# Shaping a nanobody against a BrnT family toxin

The target is a BrnT family toxin from Alphaproteobacteria: MTESLTHLFAGISEFGWNPPKRESNLIDHKIDFAHVRQIFDGYIFVRRSDRHGEIRYQIFGYLEGREVAVACTIRGTFCHIISARRARKDERRKYYDRL

The starting binder is a 126-residue nanobody: EVQLVESGGGLVQPGGSLRLSCAASGFTFSSSNAIHWVRRAPGKGEELVARIFLSDGATYYADSVKGRFTISADISKNTAYLQMNSLRVEDTAVYYCARTWYKEIGSDALISRRHWGQGTLVTVSS

Here is the predicted structure of the unmutated complex.
Amino acid sequence: MTESLTHLFAGISEFGWNPPKRESNLIDHKIDFAHVRQIFDGYIFVRRSDRHGEIRYQIFGYLEGREVAVACTIRGTFCHIISARRARKDERRKYYDRL
Amino acid sequence: EVQLVESGGGLVQPGGSLRLSCAASGFTFSSSNAIHWVRRAPGKGEELVARIFLSDGATYYADSVKGRFTISADISKNTAYLQMNSLRVEDTAVYYCARTWYKEIGSDALISRRHWGQGTLVTVSS
Repeated sequence: MTESLTHLFAGISEFGWNPPKRESNLIDHKIDFAHVRQIFDGYIFVRRSDRHGEIRYQIFGYLEGREVAVACTIRGTFCHIISARRARKDERRKYYDRL
Repeated sequence: EVQLVESGGGLVQPGGSLRLSCAASGFTFSSSNAIHWVRRAPGKGEELVARIFLSDGATYYADSVKGRFTISADISKNTAYLQMNSLRVEDTAVYYCARTWYKEIGSDALISRRHWGQGTLVTVSS
């Protein structure tokens, strides 16, 4: 049975990333992967977002006063951050509508 | 507001047992909740020890406690428990109870922040 999004994301306790990608993401999007875990201090909205046959997820939440969209993979309790950017206008509307 | 009150901590010898309780007030545990036990030892960060989903009873245990600790909940008493057996000195920590709620929205999910209790101290020493 496929584990639900609630079970998967409620269990996350560790974060990691590819270090060169952390650097490029900071330059390109002004968001440091090392700070992304802070979004779990508020409400998060999560969705599955497969890419090229790989299971991926998007997390929408607040980071330092901004709505952000984080792409990640999950292995057990480990969240591997792929990218983090400002949420688009339509994504922000969906996030607020769900609260 | 969510209030969680932990109890049952204390001093115990290695190999001993304790049962921690986490009583909720200001709300009622429901099937949309997950209950977490988290510990903080001196000089160490936070460790997720165990978690139970109230919808189906699914559990998680950290490798360090697997086979020794058991998480459970009694919704009728609005209380969650952590049974700790075969305690070791390295289990010494302040143990916190926490609750999250979640809402499935089609194939997506909304997940709350953790609501924390005050903690209860467990000391395992000769």

The site combines a target helix, around L5 to G11, with a target strand, I44 to R48, and the residues just before it. The nanobody's CDR2 faces the helix, while CDR3 pairs with the strand through backbone hydrogen bonds. All structures and outcomes here are computed, and none has been measured.

Numbering is sequential along each chain, not by an antibody scheme. Residues belong to the binder unless marked as the target's. Each candidate modifies the baseline, the best design so far, and is compared with it.

## 1. S107->P, D108->G, R113->Q

In CDR3, S107 grazes target L5, and R113 contacts target D41 and G42. D108 rests against target F45 and R47 and forms a salt bridge with target R98. The result is a large predicted loss, with no reliable binding geometry. Losing the charge pair or altering backbone flexibility could be responsible.

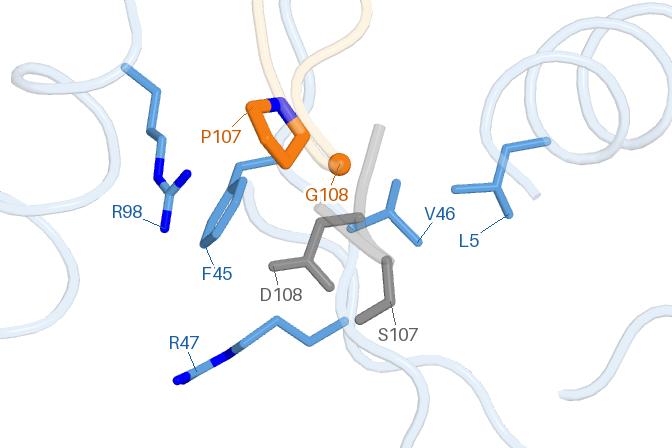
D108->G and S107->P near target L5, F45, R47 and R98, with old side chains gray, new ones orange and target residues blue. Only one of the repeated predictions is pictured each time, with dashes for its possible hydrogen bonds; the text counts only contacts that most of the models share.

## 2. R51->F

R51, in CDR2, only brushes target H7, A10 and G11. This candidate comes out ahead in the prediction and becomes the baseline. F51 settles against target A10 and G11, a small nonpolar patch that probably suits a flat ring better than a flexible, charged chain.

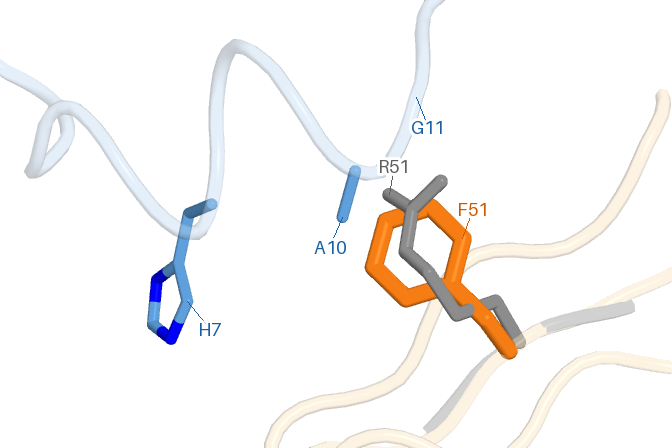
R51->F beside target H7, A10 and G11.

## 3. D108->G, I111->P

D108 contacts target F45 and R47. I111 lies against target F9 and I44, hydrogen-bonding to the latter's backbone. The pair is predicted to be severely damaging, and the binder cannot be placed confidently. Proline lacks an amide hydrogen and may disrupt strand pairing, although glycine could contribute.

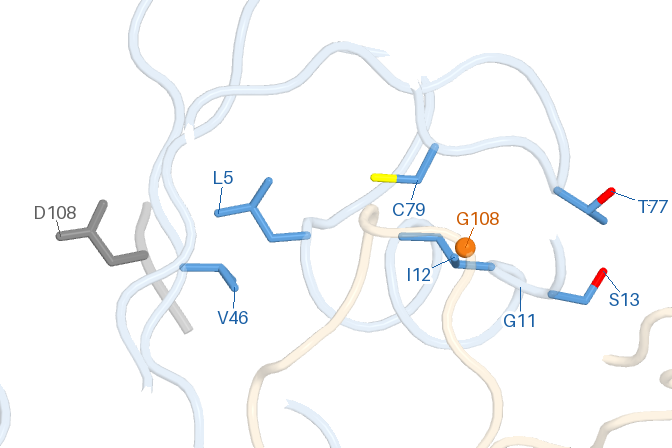
D108->G, overlaid on the baseline's pose, with target residues including L5 and V46.

## 4. F51->V, D108->E

F51 covers target A10 and G11, while D108 meets target F45 and R47. A large predicted loss follows, without a dependable pose. Valine may reach the helix poorly, and glutamate, though still acidic, may be too long.

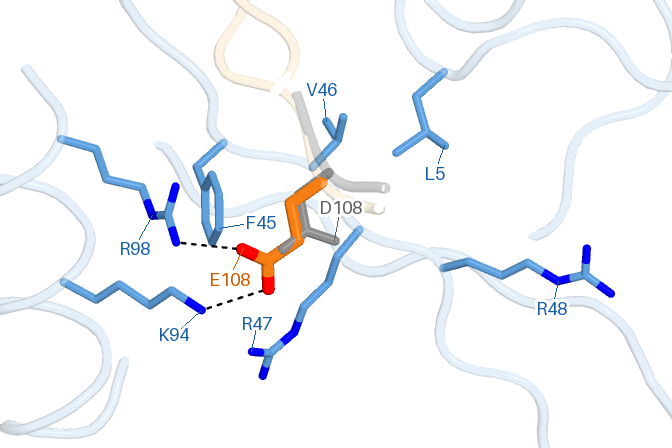
D108->E near target F45, R47 and R98.

## 5. F53->I, A58->I

In CDR2, F53 contacts target T6, H7 and A10, and A58 scarcely reaches target H7. The replacements are predicted to be advantageous, and both are kept. Each isoleucine rests on target H7. Better enclosure of that histidine may outweigh the lost ring contacts, but neither replacement is tested alone.

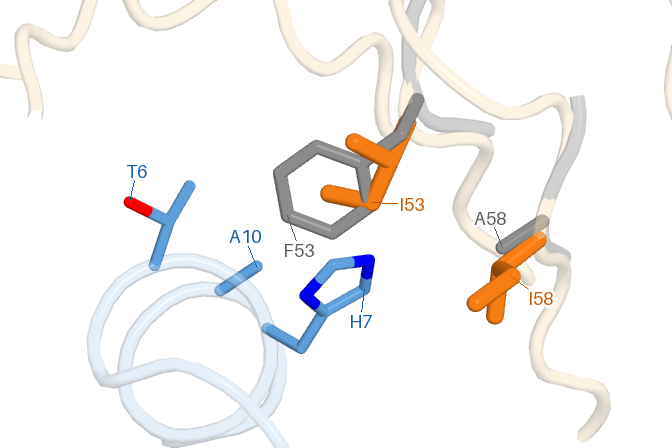
F53->I and A58->I beside target T6, H7 and A10.

## 6. I53->F, S112->R

I53 touches target H7, and S112 in CDR3 touches target Y43. The prediction puts this candidate far behind. F53 regains its earlier contacts and R112 still meets target Y43, but W101 and L110 lose that tyrosine, and I111 loses target V46. The bulky arginine may displace its neighbors.

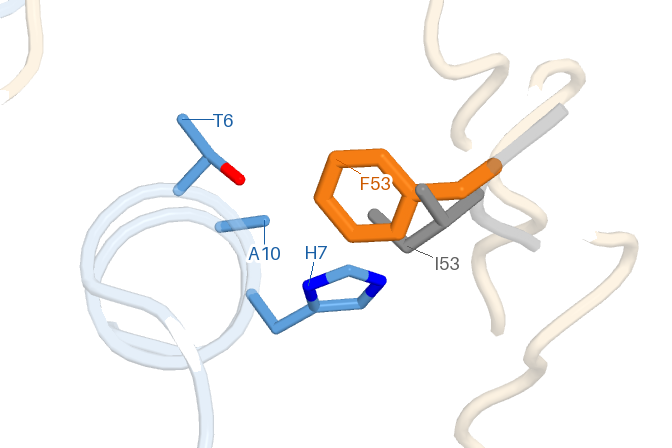
I53->F beside target T6, H7 and A10.

## 7. Y102->V, R114->S

Within CDR3, Y102 leans on target T6, and R114 hydrogen-bonds to the backbone of target A10 and I12. The changes are predicted to destabilize the complex greatly. V102 retains target T6, but S114 makes no lasting contact, and framework L48 loses target G11. Serine is probably too short to bridge the gap.

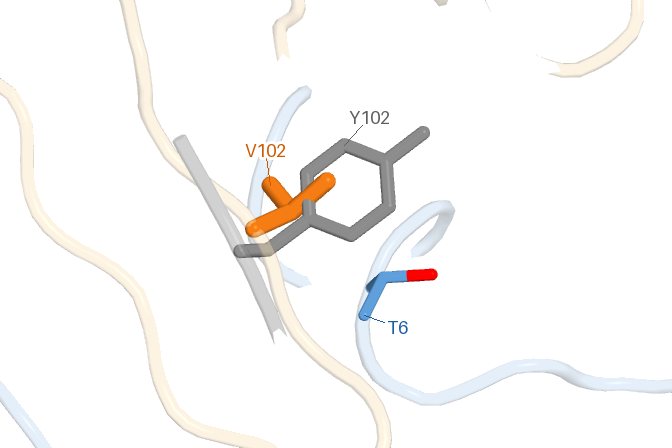
Y102->V beside target T6.

## 8. D56->H, R113->K, R114->V

D56 in CDR2 hydrogen-bonds to target H7, R113 contacts target D41 and G42, and R114 bonds to target A10 and I12. The predicted loss is large. H56 disengages, K113 keeps only target G42, and V114 merely grazes target F40. The missing hydrogen bonds are a plausible cause.

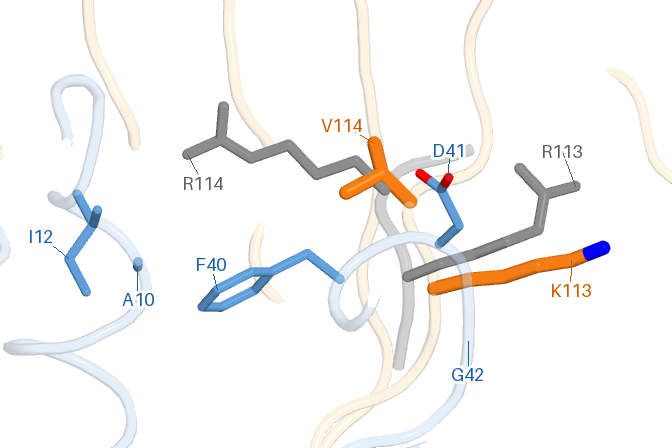
R113->K and R114->V near target A10, I12, F40, D41 and G42.

## 9. W101->T, S107->T, D108->S

W101 lies against target Y43, S107 skims target L5, and D108 meets target F45 and R47. Together the replacements are predicted to be highly damaging. No trustworthy pose emerges, so contacts cannot identify the cause.

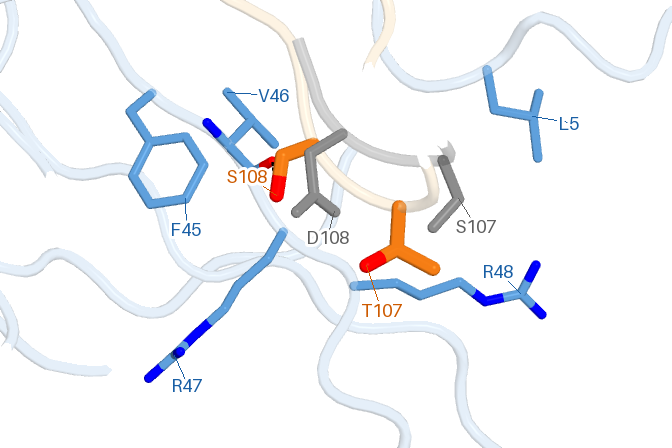
D108->S and S107->T near target L5, F45 and R47.

## 10. F51->R, R113->H

F51 sits over target A10 and G11, and R113 beside target D41 and G42. This candidate falls far behind in the prediction, its placement uncertain. Restoring arginine presumably forfeits the ring's packing, but the starting design had a pose with R51, so H113 or the altered CDR2 may also matter.

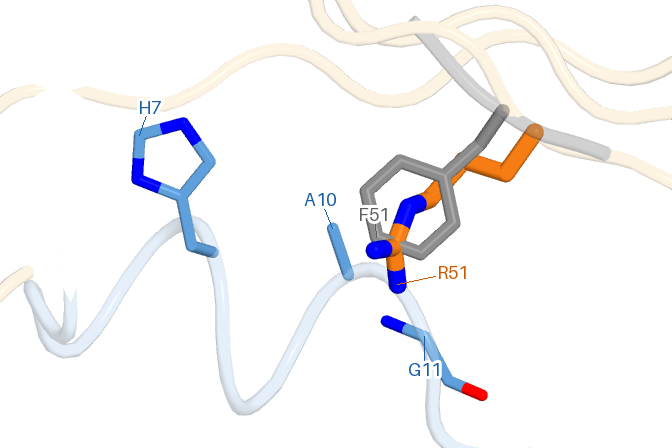
F51->R beside target H7, A10 and G11.

## 11. F51->I, I105->Y

F51 contacts target A10 and G11, while I105 in CDR3 touches target R98. The outcome is a heavy predicted loss with no convincing pose. Isoleucine may be a poor substitute for a flat ring, or tyrosine may fit badly at 105.

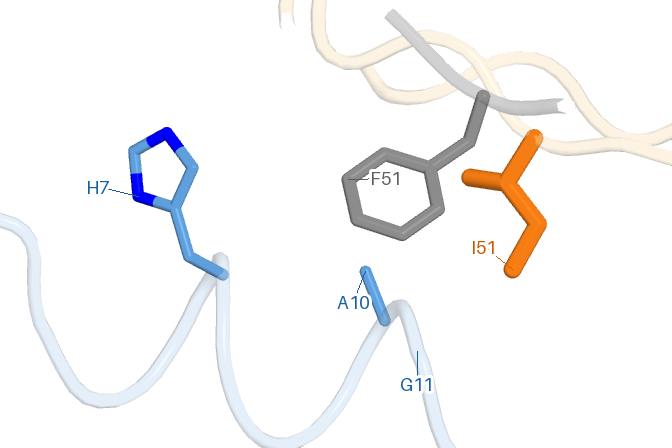
F51->I beside target H7, A10 and G11.

## 12. F51->R, D108->G, S112->N

F51 meets the target helix, D108 the target strand, and S112 target Y43. Replacing them is predicted to destabilize the complex severely, and no reliable arrangement is found. Disturbing both halves of the site may leave too little support.

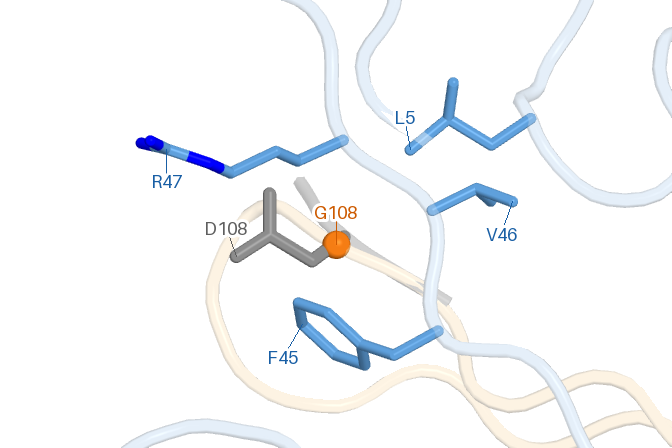
D108->G near target L5, F45, V46 and R47.

## 13. F51->S

Only the ring covering target A10 and G11 changes. The candidate comes out behind in the prediction. S51 hydrogen-bonds to the backbone of target A10, and Y60 gains target H7 and G11, while L48, R113 and R114 lose contacts. The new interactions apparently fail to repay the lost nonpolar packing.

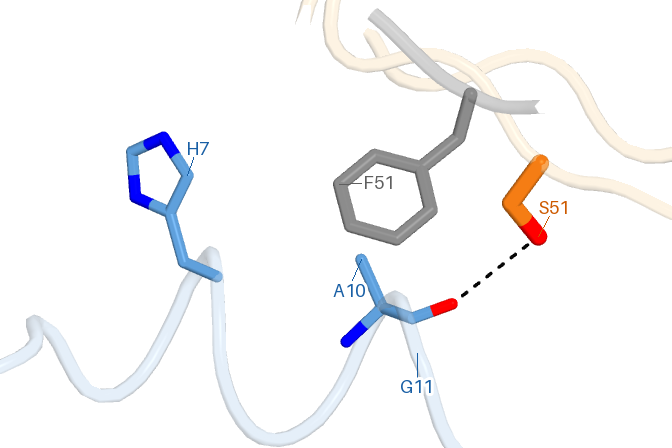
F51->S beside target H7, A10 and G11.

## 14. F51->W, R114->K

F51 rests on target A10 and G11, and R114 bonds to the backbone of target A10 and I12. These conservative replacements bring a large predicted loss. W51 keeps the ring's contacts and adds target H7, whereas K114 disengages. Lysine may not reproduce arginine's bonding geometry, though tryptophan's bulk could also hurt.

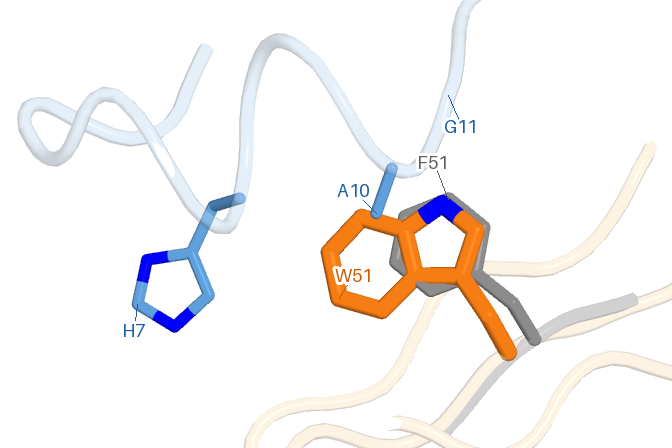
F51->W beside target H7, A10 and G11.

## 15. A109->M

A109, in CDR3, touches target L5 and pairs with the backbone of target V46. Methionine is predicted to be strongly damaging. It preserves both interactions and adds target T6, but E104 loses its hydrogen bond to target S4, I111 loses target V46, and R114 loses its bond to target A10. The long side chain may shift the loop unfavorably.

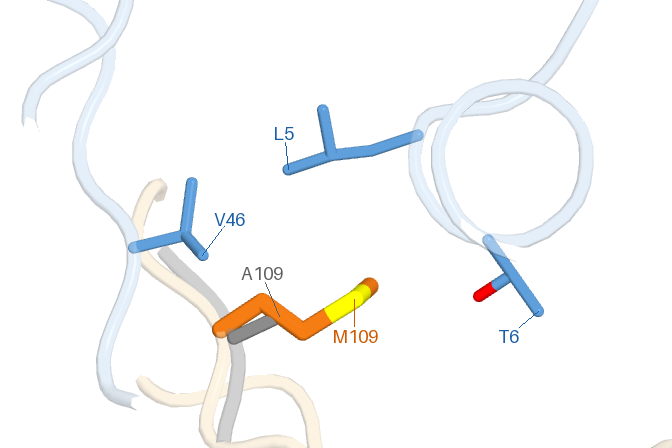
A109->M among target L5, T6 and V46.

## 16. T100->S, W101->S, A109->L

In CDR3, T100 has no persistent contact, W101 meets target Y43, and A109 engages target L5 and V46. The combination yields a predicted gain and becomes the baseline. Neither serine holds a target contact. L109 keeps the backbone bond and nestles among target L5, T6, F9 and V46. Y102 gains target F9, and E104 bonds to the backbone of target L5 and T6.

Branched leucine may fit this largely hydrophobic hollow better than methionine, although the serines could share the credit. The I111 and R114 contacts lost with methionine disappear here too, so they alone cannot explain that result.

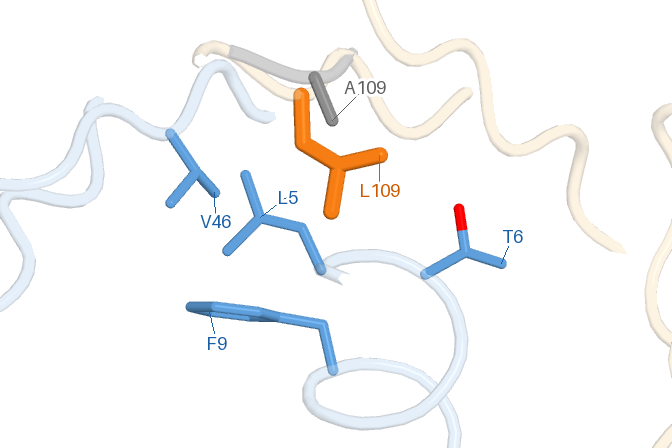
A109->L among target L5, T6, F9 and V46.

## The final design and what the target favors

Candidate 16 is the best overall, far ahead of the start in the prediction: EVQLVESGGGLVQPGGSLRLSCAASGFTFSSSNAIHWVRRAPGKGEELVAFIILSDGITYYADSVKGRFTISADISKNTAYLQMNSLRVEDTAVYYCARSSYKEIGSDLLISRRHWGQGTLVTVSS

It carries R51->F, F53->I, A58->I, T100->S, W101->S and A109->L, and its interface is modelled with confidence.

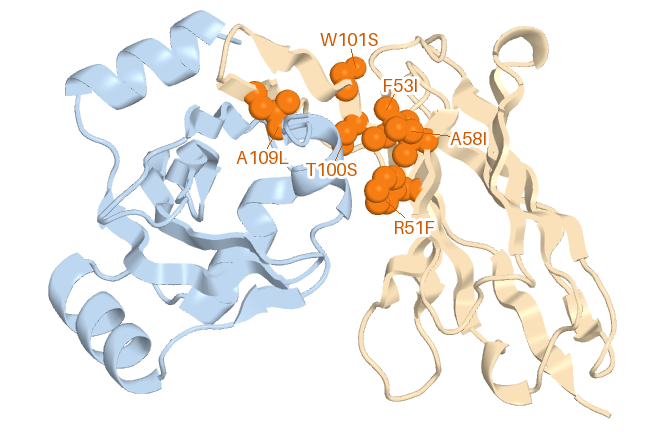
The final complex, with the target pale blue, the binder pale orange and side chains that differ from the start as orange spheres.

Along the target helix, the predictions favor phenylalanine at 51 over target A10 and G11, with isoleucines at 53 and 58 and a hydrogen-bonding D56 around target H7. Along the target strand, they favor leucine at 109 and isoleucine at 111, which combine backbone pairing with hydrophobic packing. Leucine is tested only alongside serines at 100 and 101.

Polar residues border this core in the final model: E104 bonds to target S4 through T6, D108 pairs with target R98, small S112 meets target Y43, and R113 and R114 lie along target D41 to Y43.

The predictions argue against arginine or serine at 51 and methionine at 109. They also suggest avoiding proline at 111 and replacements of D108, S112, R113 or R114, although that evidence comes entirely from combined changes.